The target was a LytTR family transcriptional regulator from Fibrella rubiginis: MPKQGQQQLAVSELVYLRSEGNYTWLFWTNGQQTLLPRTLKYVEAKLPANAFVRLHRHHTVNSSHVVGVCQKVTGLVVRLSNGQSLVVARRRRSQILKQFQSLYERLENRP

The starting binder was an antibody Fv, numbered sequentially along each chain: VH: QVQLQQSGPELVRPGVSVKISCKGSGYTFTDYYIHWVKQSHAESLEWIGVIDTDDGETNYNQKFKDKATMTVDISSSTAYLELARLTSEDSAIYYCAREDPDETNIDYWGQGTLVTVSS VL: DIVMTQTPKFLLVSAGDKVTITCKASQSLLKWITWYQQKPGQSPKLLIYYTSRRHTGVPDRFTGSGYGTDFTFTISTVQAEDLAVYFCQQDLGRTMTFGGGTKVEIK

Computed backbone of the complex, before any changes:
Amino acid sequence: MPKQGQQQLAVSELVYLRSEGNYTWLFWTNGQQTLLPRTLKYVEAKLPANAFVRLHRHHTVNSSHVVGVCQKVTGLVVRLSNGQSLVVARRRRSQILKQFQSLYERLENRP
Amino acid sequence: QVQLQQSGPELVRPGVSVKISCKGSGYTFTDYYIHWVKQSHAESLEWIGVIDTDDGETNYNQKFKDKATMTVDISSSTAYLELARLTSEDSAIYYCAREDPDETNIDYWGQGTLVTVSS
Amino acid sequence: DIVMTQTPKFLLVSAGDKVTITCKASQSLLKWITWYQQKPGQSPKLLIYYTSRRHTGVPDRFTGSGYGTDFTFTISTVQAEDLAVYFCQQDLGRTMTFGGGTKVEIK
Repeated sequence: MPKQGQQQLAVSELVYLRSEGNYTWLFWTNGQQTLLPRTLKYVEAKLPANAFVRLHRHHTVNSSHVVGVCQKVTGLVVRLSNGQSLVVARRRRSQILKQFQSLYERLENRP
Repeated sequence: QVQLQQSGPELVRPGVSVKISCKGSGYTFTDYYIHWVKQSHAESLEWIGVIDTDDGETNYNQKFKDKATMTVDISSSTAYLELARLTSEDSAIYYCAREDPDETNIDYWGQGTLVTVSS
Repeated sequence: DIVMTQTPKFLLVSAGDKVTITCKASQSLLKWITWYQQKPGQSPKLLIYYTSRRHTGVPDRFTGSGYGTDFTFTISTVQAEDLAVYFCQQDLGRTMTFGGGTKVEIK
């Protein structure tokens, strides 16, 4: 990533990406945020293959930072290592469940 | 200065319908879900449903499926709740509330709309 | 639907007292419980979500804990301004449900 603020941090420290118009916010494990004058699609293309997964038209997450997946009334939700919880688009629900099946936080049956 | 401004109180007779509005301002309306919640006199909160303001998709509480209709008008940043064939049991305060999909919490509620169904 | 049983229904306390409210769910919520405050004449306000996370601007005296079916909300030193009804809430599965509320009054 050839932009301001992208140096000095490894991709493993990148938690997730959020689009904002033609710009992309990068959220890092140290709590810093970097704004790039590039679209989310452009930034994704520069990331290692299969390390990041698109949840939503606005959100792409680092798979290694996904710590849980849960079904809520609004849909499927992904929990991240930085404490955030992000909603998964309806059309991507099945793919995300399959990819993170081992992290699924299901409701127990009757006590 | 996030604001969810709801329409004013309604006093109506049984059998009619009402349509409550909820206008969002101070934020990007289509970035948040809108929930509708009924509060009856018994200090009880009942969830009516949720609407995705970006595409209009809904999930209703089965109890309200034949009573309530949720819609949005993106151009005016307004969500609507229509209540059909009102009875005295529909007298309540109705709230809209927004959910932040990035935190998955309901972080702001409208001021409420009092609906009174009288004979 | 998941039933949320909230106790007690009513508390009369003095300023500075510790307030403890419990909520028992009919099915496991893991950690997906939320607590709201509703002051007289106002709409509900978010206090705590995901069991123990305070919403921005919520004072430290408000805390939450629990896991599974048994959850606790605490006001460590109640203030006069904490007079309100408090609700627990879950949003898992198909239907969101609320506890029956706890009215806290300050004498």

Effects on binding were inferred from computed models of the complex and the scores of their interfaces, so neither structures nor outcomes were measured.

The first variant, H:E103→F + L:Y50→F + L:D91→S, scored level with the starting design, which remained the baseline (H: and L: mark the binder's heavy and light chains; target residues carry no prefix). H:F103 exchanged a backbone hydrogen bond with S85 for packing against Q84. L:F50, lacking a hydroxyl, lost its hydrogen bond to R79 but still lay against it, while L:S91 replaced a salt bridge to K72 with a hydrogen bond.

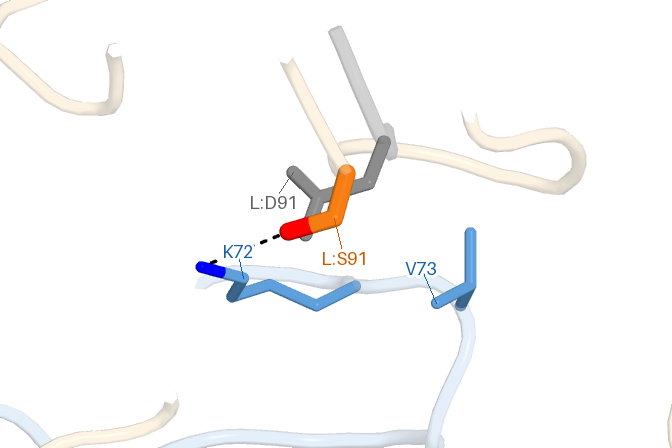
L:D91→S beside K72 and V73, with the old side chain in gray, the new one in orange and target residues in blue. Here and below, any dashes link polar atoms that lie close in one sampled model; the text goes by what most predictions agree on, which may be fewer bonds.

H:T104→L + L:W32→Y + L:T95→E was predicted to be tolerated, without gain, and was not kept. In CDR-H3, leucine retained contact with S85 but lost V77 and the backbone hydrogen bond to K72. The CDR-L1 tyrosine covered C70, K72 and R79 as tryptophan had, hydrogen-bonding to S85 instead of E105. L:E95, like the threonine, only grazed V73.

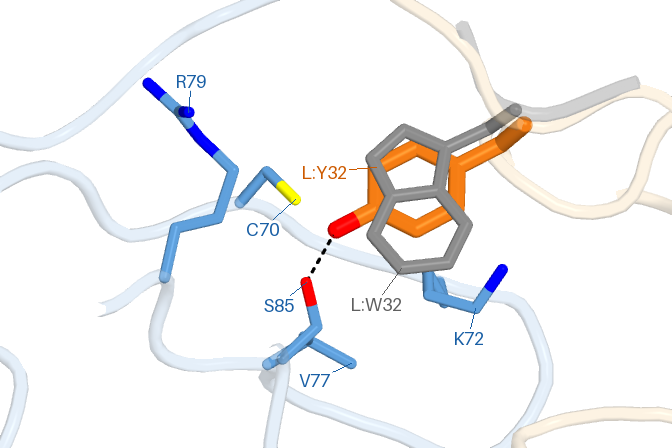
L:W32→Y among C70, K72, R79 and S85, with the old binder superposed on the new pose.

H:H35→R scored far below the baseline. The CDR-H1 histidine had made only marginal contact with V73 and T74, and the variant could not be placed reliably on the target. A long, charged side chain may fit poorly here, although no contacts were available to confirm this.

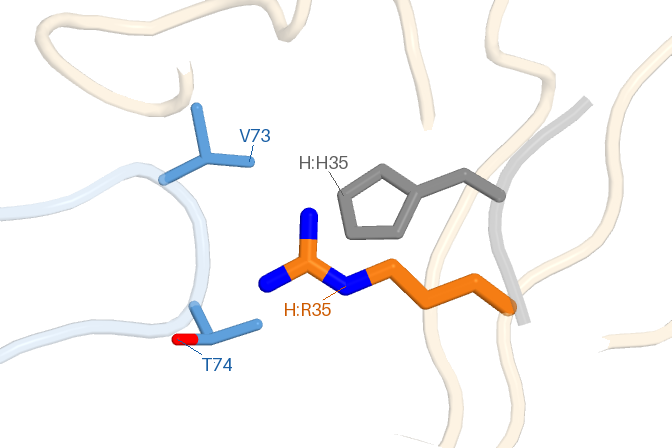
H:H35→R near V73 and T74.

H:D54→N + H:N59→V + H:T104→E was predicted to be severely damaging, and its binding mode was uncertain. The CDR-H2 changes removed the charge that paired with R57 and the amide that bonded to the V73 backbone, while glutamate introduced a charge where threonine had rested against V77 and S85. Any of the three could have been responsible.

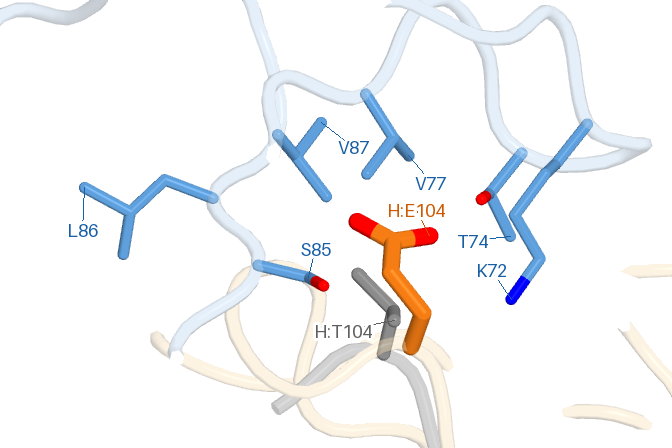
H:T104→E near K72, V77 and S85, with the variant superposed on the earlier design's pose.

With H:T104→S alone, the score was essentially unchanged and the baseline stood. Serine hydrogen-bonded to K72 but gave up the packing against V77 and S85, suggesting that threonine's methyl group contributed little.

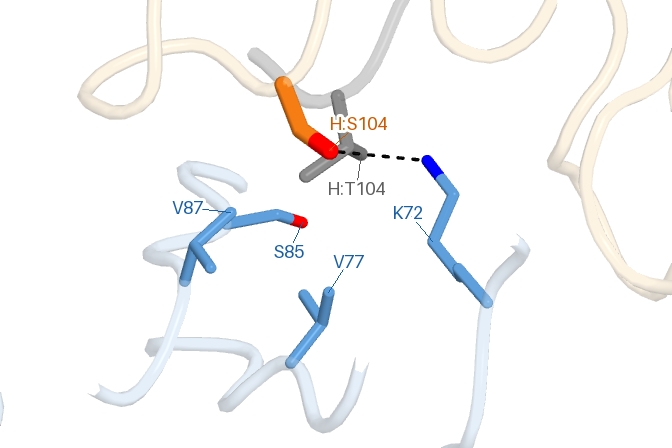
H:T104→S with K72, V77, S85 and V87.

L:W32→Y alone was neither superior nor inferior by the score, and was set aside. The smaller ring stayed against C70 and R79 and hydrogen-bonded to R79 and S85, but left K72 and E105. Nearby, L:Y50 lost its hydrogen bond to R79. Gains and losses apparently balanced.

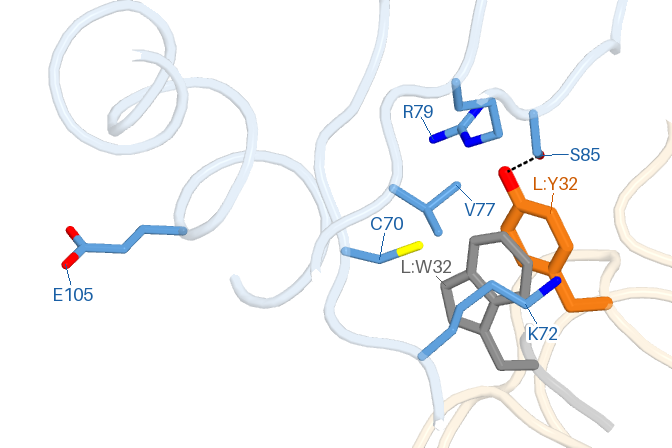
L:W32→Y with C70, K72, R79, S85 and E105.

H:D102→G scored above the baseline and replaced it. The CDR-H3 aspartate had formed a salt bridge with R18, hydrogen-bonded to H59 and touched L86. Glycine offered only a backbone hydrogen bond to Q84, although L:W32 also gained contact with S85. These contacts do not readily explain the improvement; perhaps the short aspartate reached its partners at some cost in loop strain or desolvation.

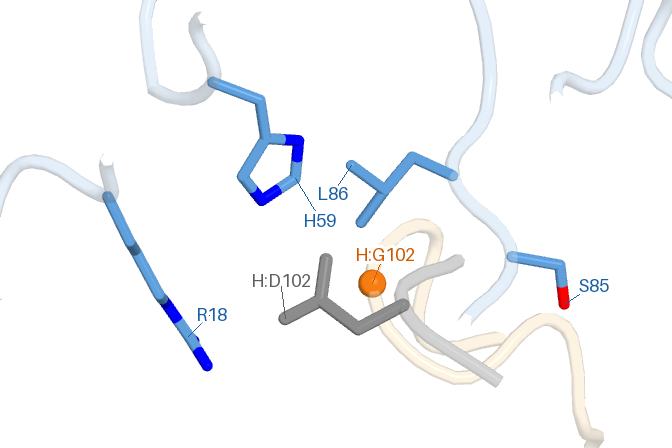
H:D102→G with R18, H59, S85 and L86.

H:Y33→F + H:P101→M + H:G102→E was predicted to be advantageous and became the baseline. H:F33 preserved the packing against T74 and V87, and H:M101 kept proline's packing and backbone hydrogen bond with V87. Glutamate restored the R18 salt bridge and H59 hydrogen bond, lay against both residues and L86, and paired its backbone with that of S85. Its extra methylene may have provided reach that aspartate lacked, but its contribution was not isolated.

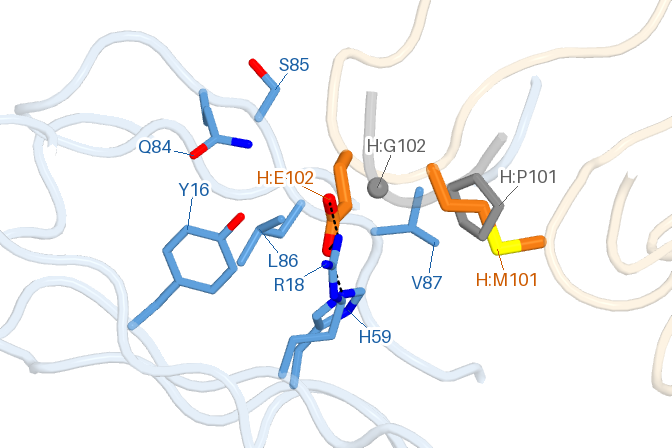
H:G102→E and H:P101→M with R18, H59, S85, L86 and V87.

By the score, H:F33→R + H:M101→F + L:W32→F was far inferior. H:R33 hydrogen-bonded to T74 but brought a positive charge close to R93, whose salt bridge with H:E57 disappeared. H:F101 lay against H58 and H59, abandoning V87 and its backbone bond. L:F32 retained tryptophan's packing partners, making the heavy-chain changes the likelier causes.

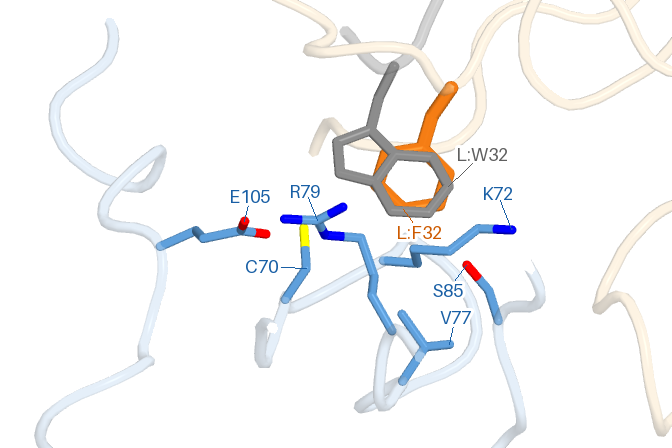
L:W32→F with C70, K72 and R79.

H:E99→W + H:T104→S + L:M96→A was superior by the score and was carried forward. Whereas glutamate had scarcely reached T74, H:W99 in CDR-H3 spread across T74, V77 and V87, whose methyl groups suit a broad aromatic ring. H:S104 hydrogen-bonded to the S85 backbone instead of K72, L:A96 still met V73, and H:M101 gained contact with H56. Tryptophan seemed the likeliest source of the gain, since the serine change had earlier been neutral, but it was not tested alone.

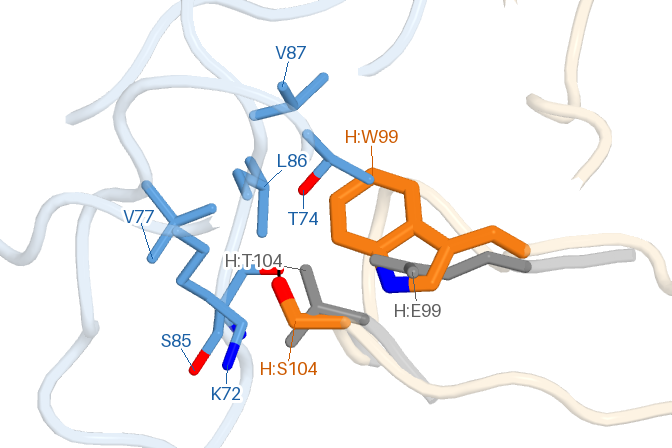
H:T104→S and H:E99→W with K72, T74, V77, S85 and V87.

H:W99→E + H:M101→P + H:E102→D scored far below the new baseline. Restoring these starting residues removed the tryptophan's packing, the methionine's contact with H56, and the hydrogen bonds of H:E102 to Y16 and the S85 backbone. The R18 salt bridge and V87 backbone bond survived, so those links were apparently insufficient to preserve the advantage.

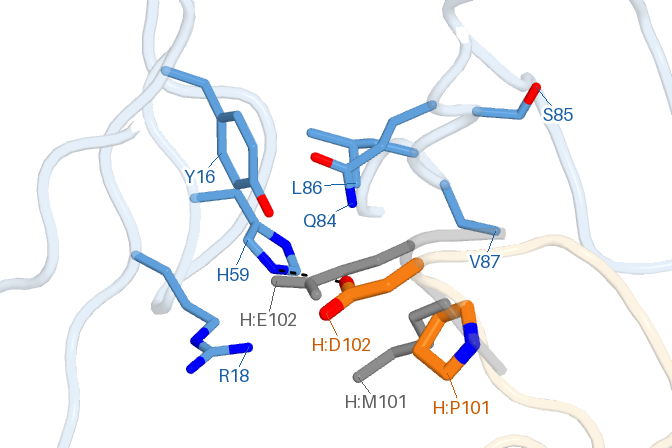
H:E102→D and H:M101→P with Y16, R18, H59, S85 and V87.

L:D91→R + L:G93→R + L:R94→K was predicted to be highly damaging and yielded no dependable model of the complex. In the baseline's CDR-L3, L:D91 had paired with K72 and bonded to the V73 backbone, L:G93 had made backbone bonds with Q71 and V73, and L:R94 had been peripheral. Charge reversal beside K72, or bulk in place of glycine, may have disrupted this close approach.

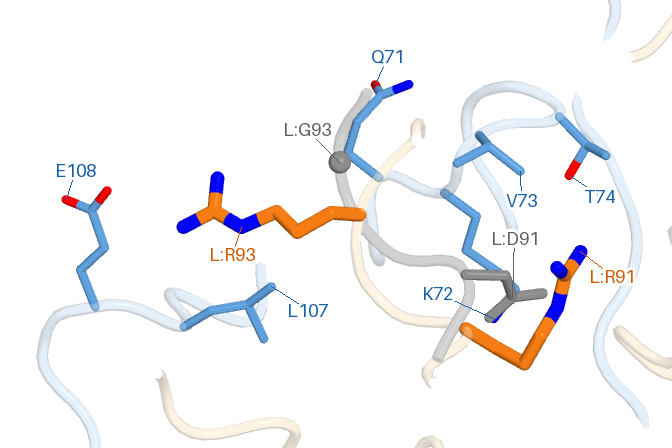
L:D91→R and L:G93→R near Q71, K72 and V73, with the variant superposed on the earlier design's pose.

H:S104→A + L:L30→R + L:A96→L scored on a par with the baseline and was not adopted. Alanine traded the S85 hydrogen bond for contact with K72, and L:L96 remained against V73. L:R30 left L107 and formed a salt bridge with E108, a gain possibly offset by loss of the L:G93 backbone bonds and the pairing of H:E57 with R93.

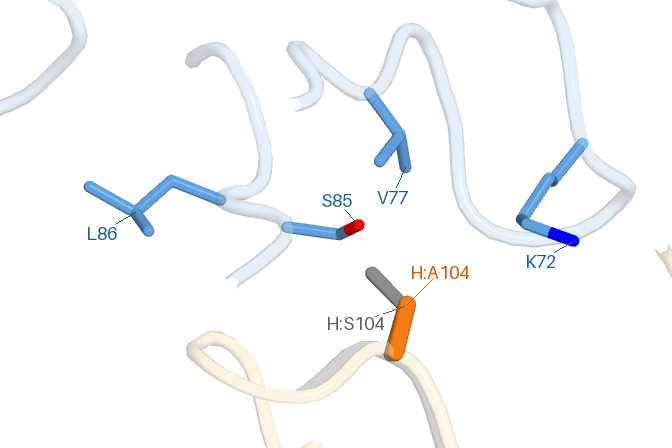
H:S104→A with K72, V77, S85 and L86.

L:L30→I + L:R53→Y + L:R94→Y was predicted to be tolerated but no better, leaving the baseline in place. Isoleucine kept contact with E105 but not L107. In CDR-L2, L:Y53 rested on G83 without arginine's hydrogen bond to its backbone. L:Y94 added packing against Q71, while H:E57 again lost its salt bridge.

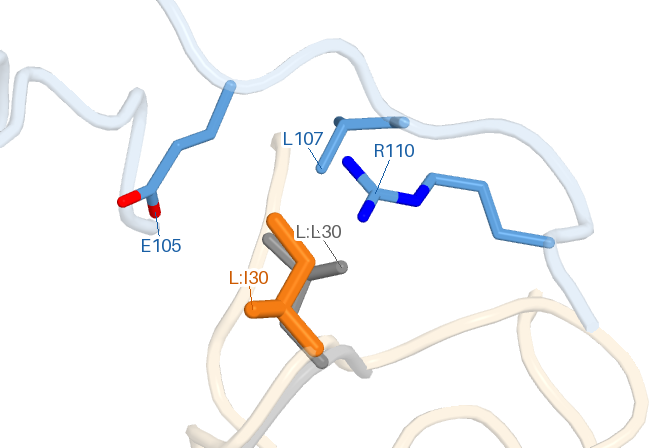
L:L30→I with E105, L107 and R110.

H:E102→D + H:I106→L + L:R53→K scored below the baseline. Aspartate kept glutamate's polar bonds but lost its packing against Y16, H59 and L86, again suggesting that length mattered for an acid here. However, L:K53 also lost packing against G83 while retaining the hydrogen bond, and H:E57 parted from R93, so the cause remained uncertain. Neither H:I106 nor its replacement contacted the target consistently.

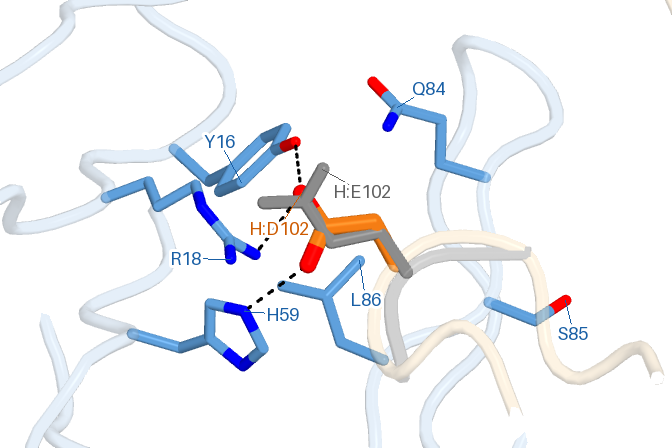
H:E102→D with Y16, R18, H59, S85 and L86.

The best design overall carried H:Y33→F + H:E99→W + H:P101→M + H:D102→E + H:T104→S + L:M96→A, scored far above the start and had a confidently predicted interface: VH: QVQLQQSGPELVRPGVSVKISCKGSGYTFTDYFIHWVKQSHAESLEWIGVIDTDDGETNYNQKFKDKATMTVDISSSTAYLELARLTSEDSAIYYCARWDMEESNIDYWGQGTLVTVSS VL: DIVMTQTPKFLLVSAGDKVTITCKASQSLLKWITWYQQKPGQSPKLLIYYTSRRHTGVPDRFTGSGYGTDFTFTISTVQAEDLAVYFCQQDLGRTATFGGGTKVEIK

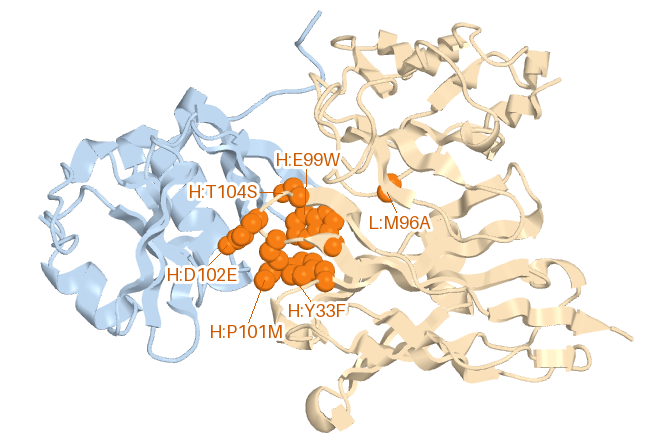
The final complex, with the target in pale blue, the binder in pale orange and side chains differing from the start as orange spheres.

Taken together, the predictions favored a CDR-H3 that combined backbone bonds to S85 and V87 with substantial side-chain packing. The preferred set, whose members were introduced alongside other changes, was a large aromatic at H:99 over T74, V77 and V87, a flexible hydrophobic residue at H:101, and glutamate at H:102 reaching Y16, R18 and H59. Around it, the best model held an uncharged ring at H:33, an aromatic at L:32 against C70 and R79, and glycine at L:93. Acidic residues met the target's basic ones: H:D54 with R57, H:D55 with R90, H:E57 with R93 and L:D91 with K72, although serine was tolerated at L:91. H:104 accepted several uncharged residues, and L:30 and L:96 were also permissive. The predictions disfavored arginine at H:35 and aspartate at H:102, as well as combinations that placed arginine at H:33, L:91 or L:93, or joined glutamate at H:104 with loss of the CDR-H2 polar contacts.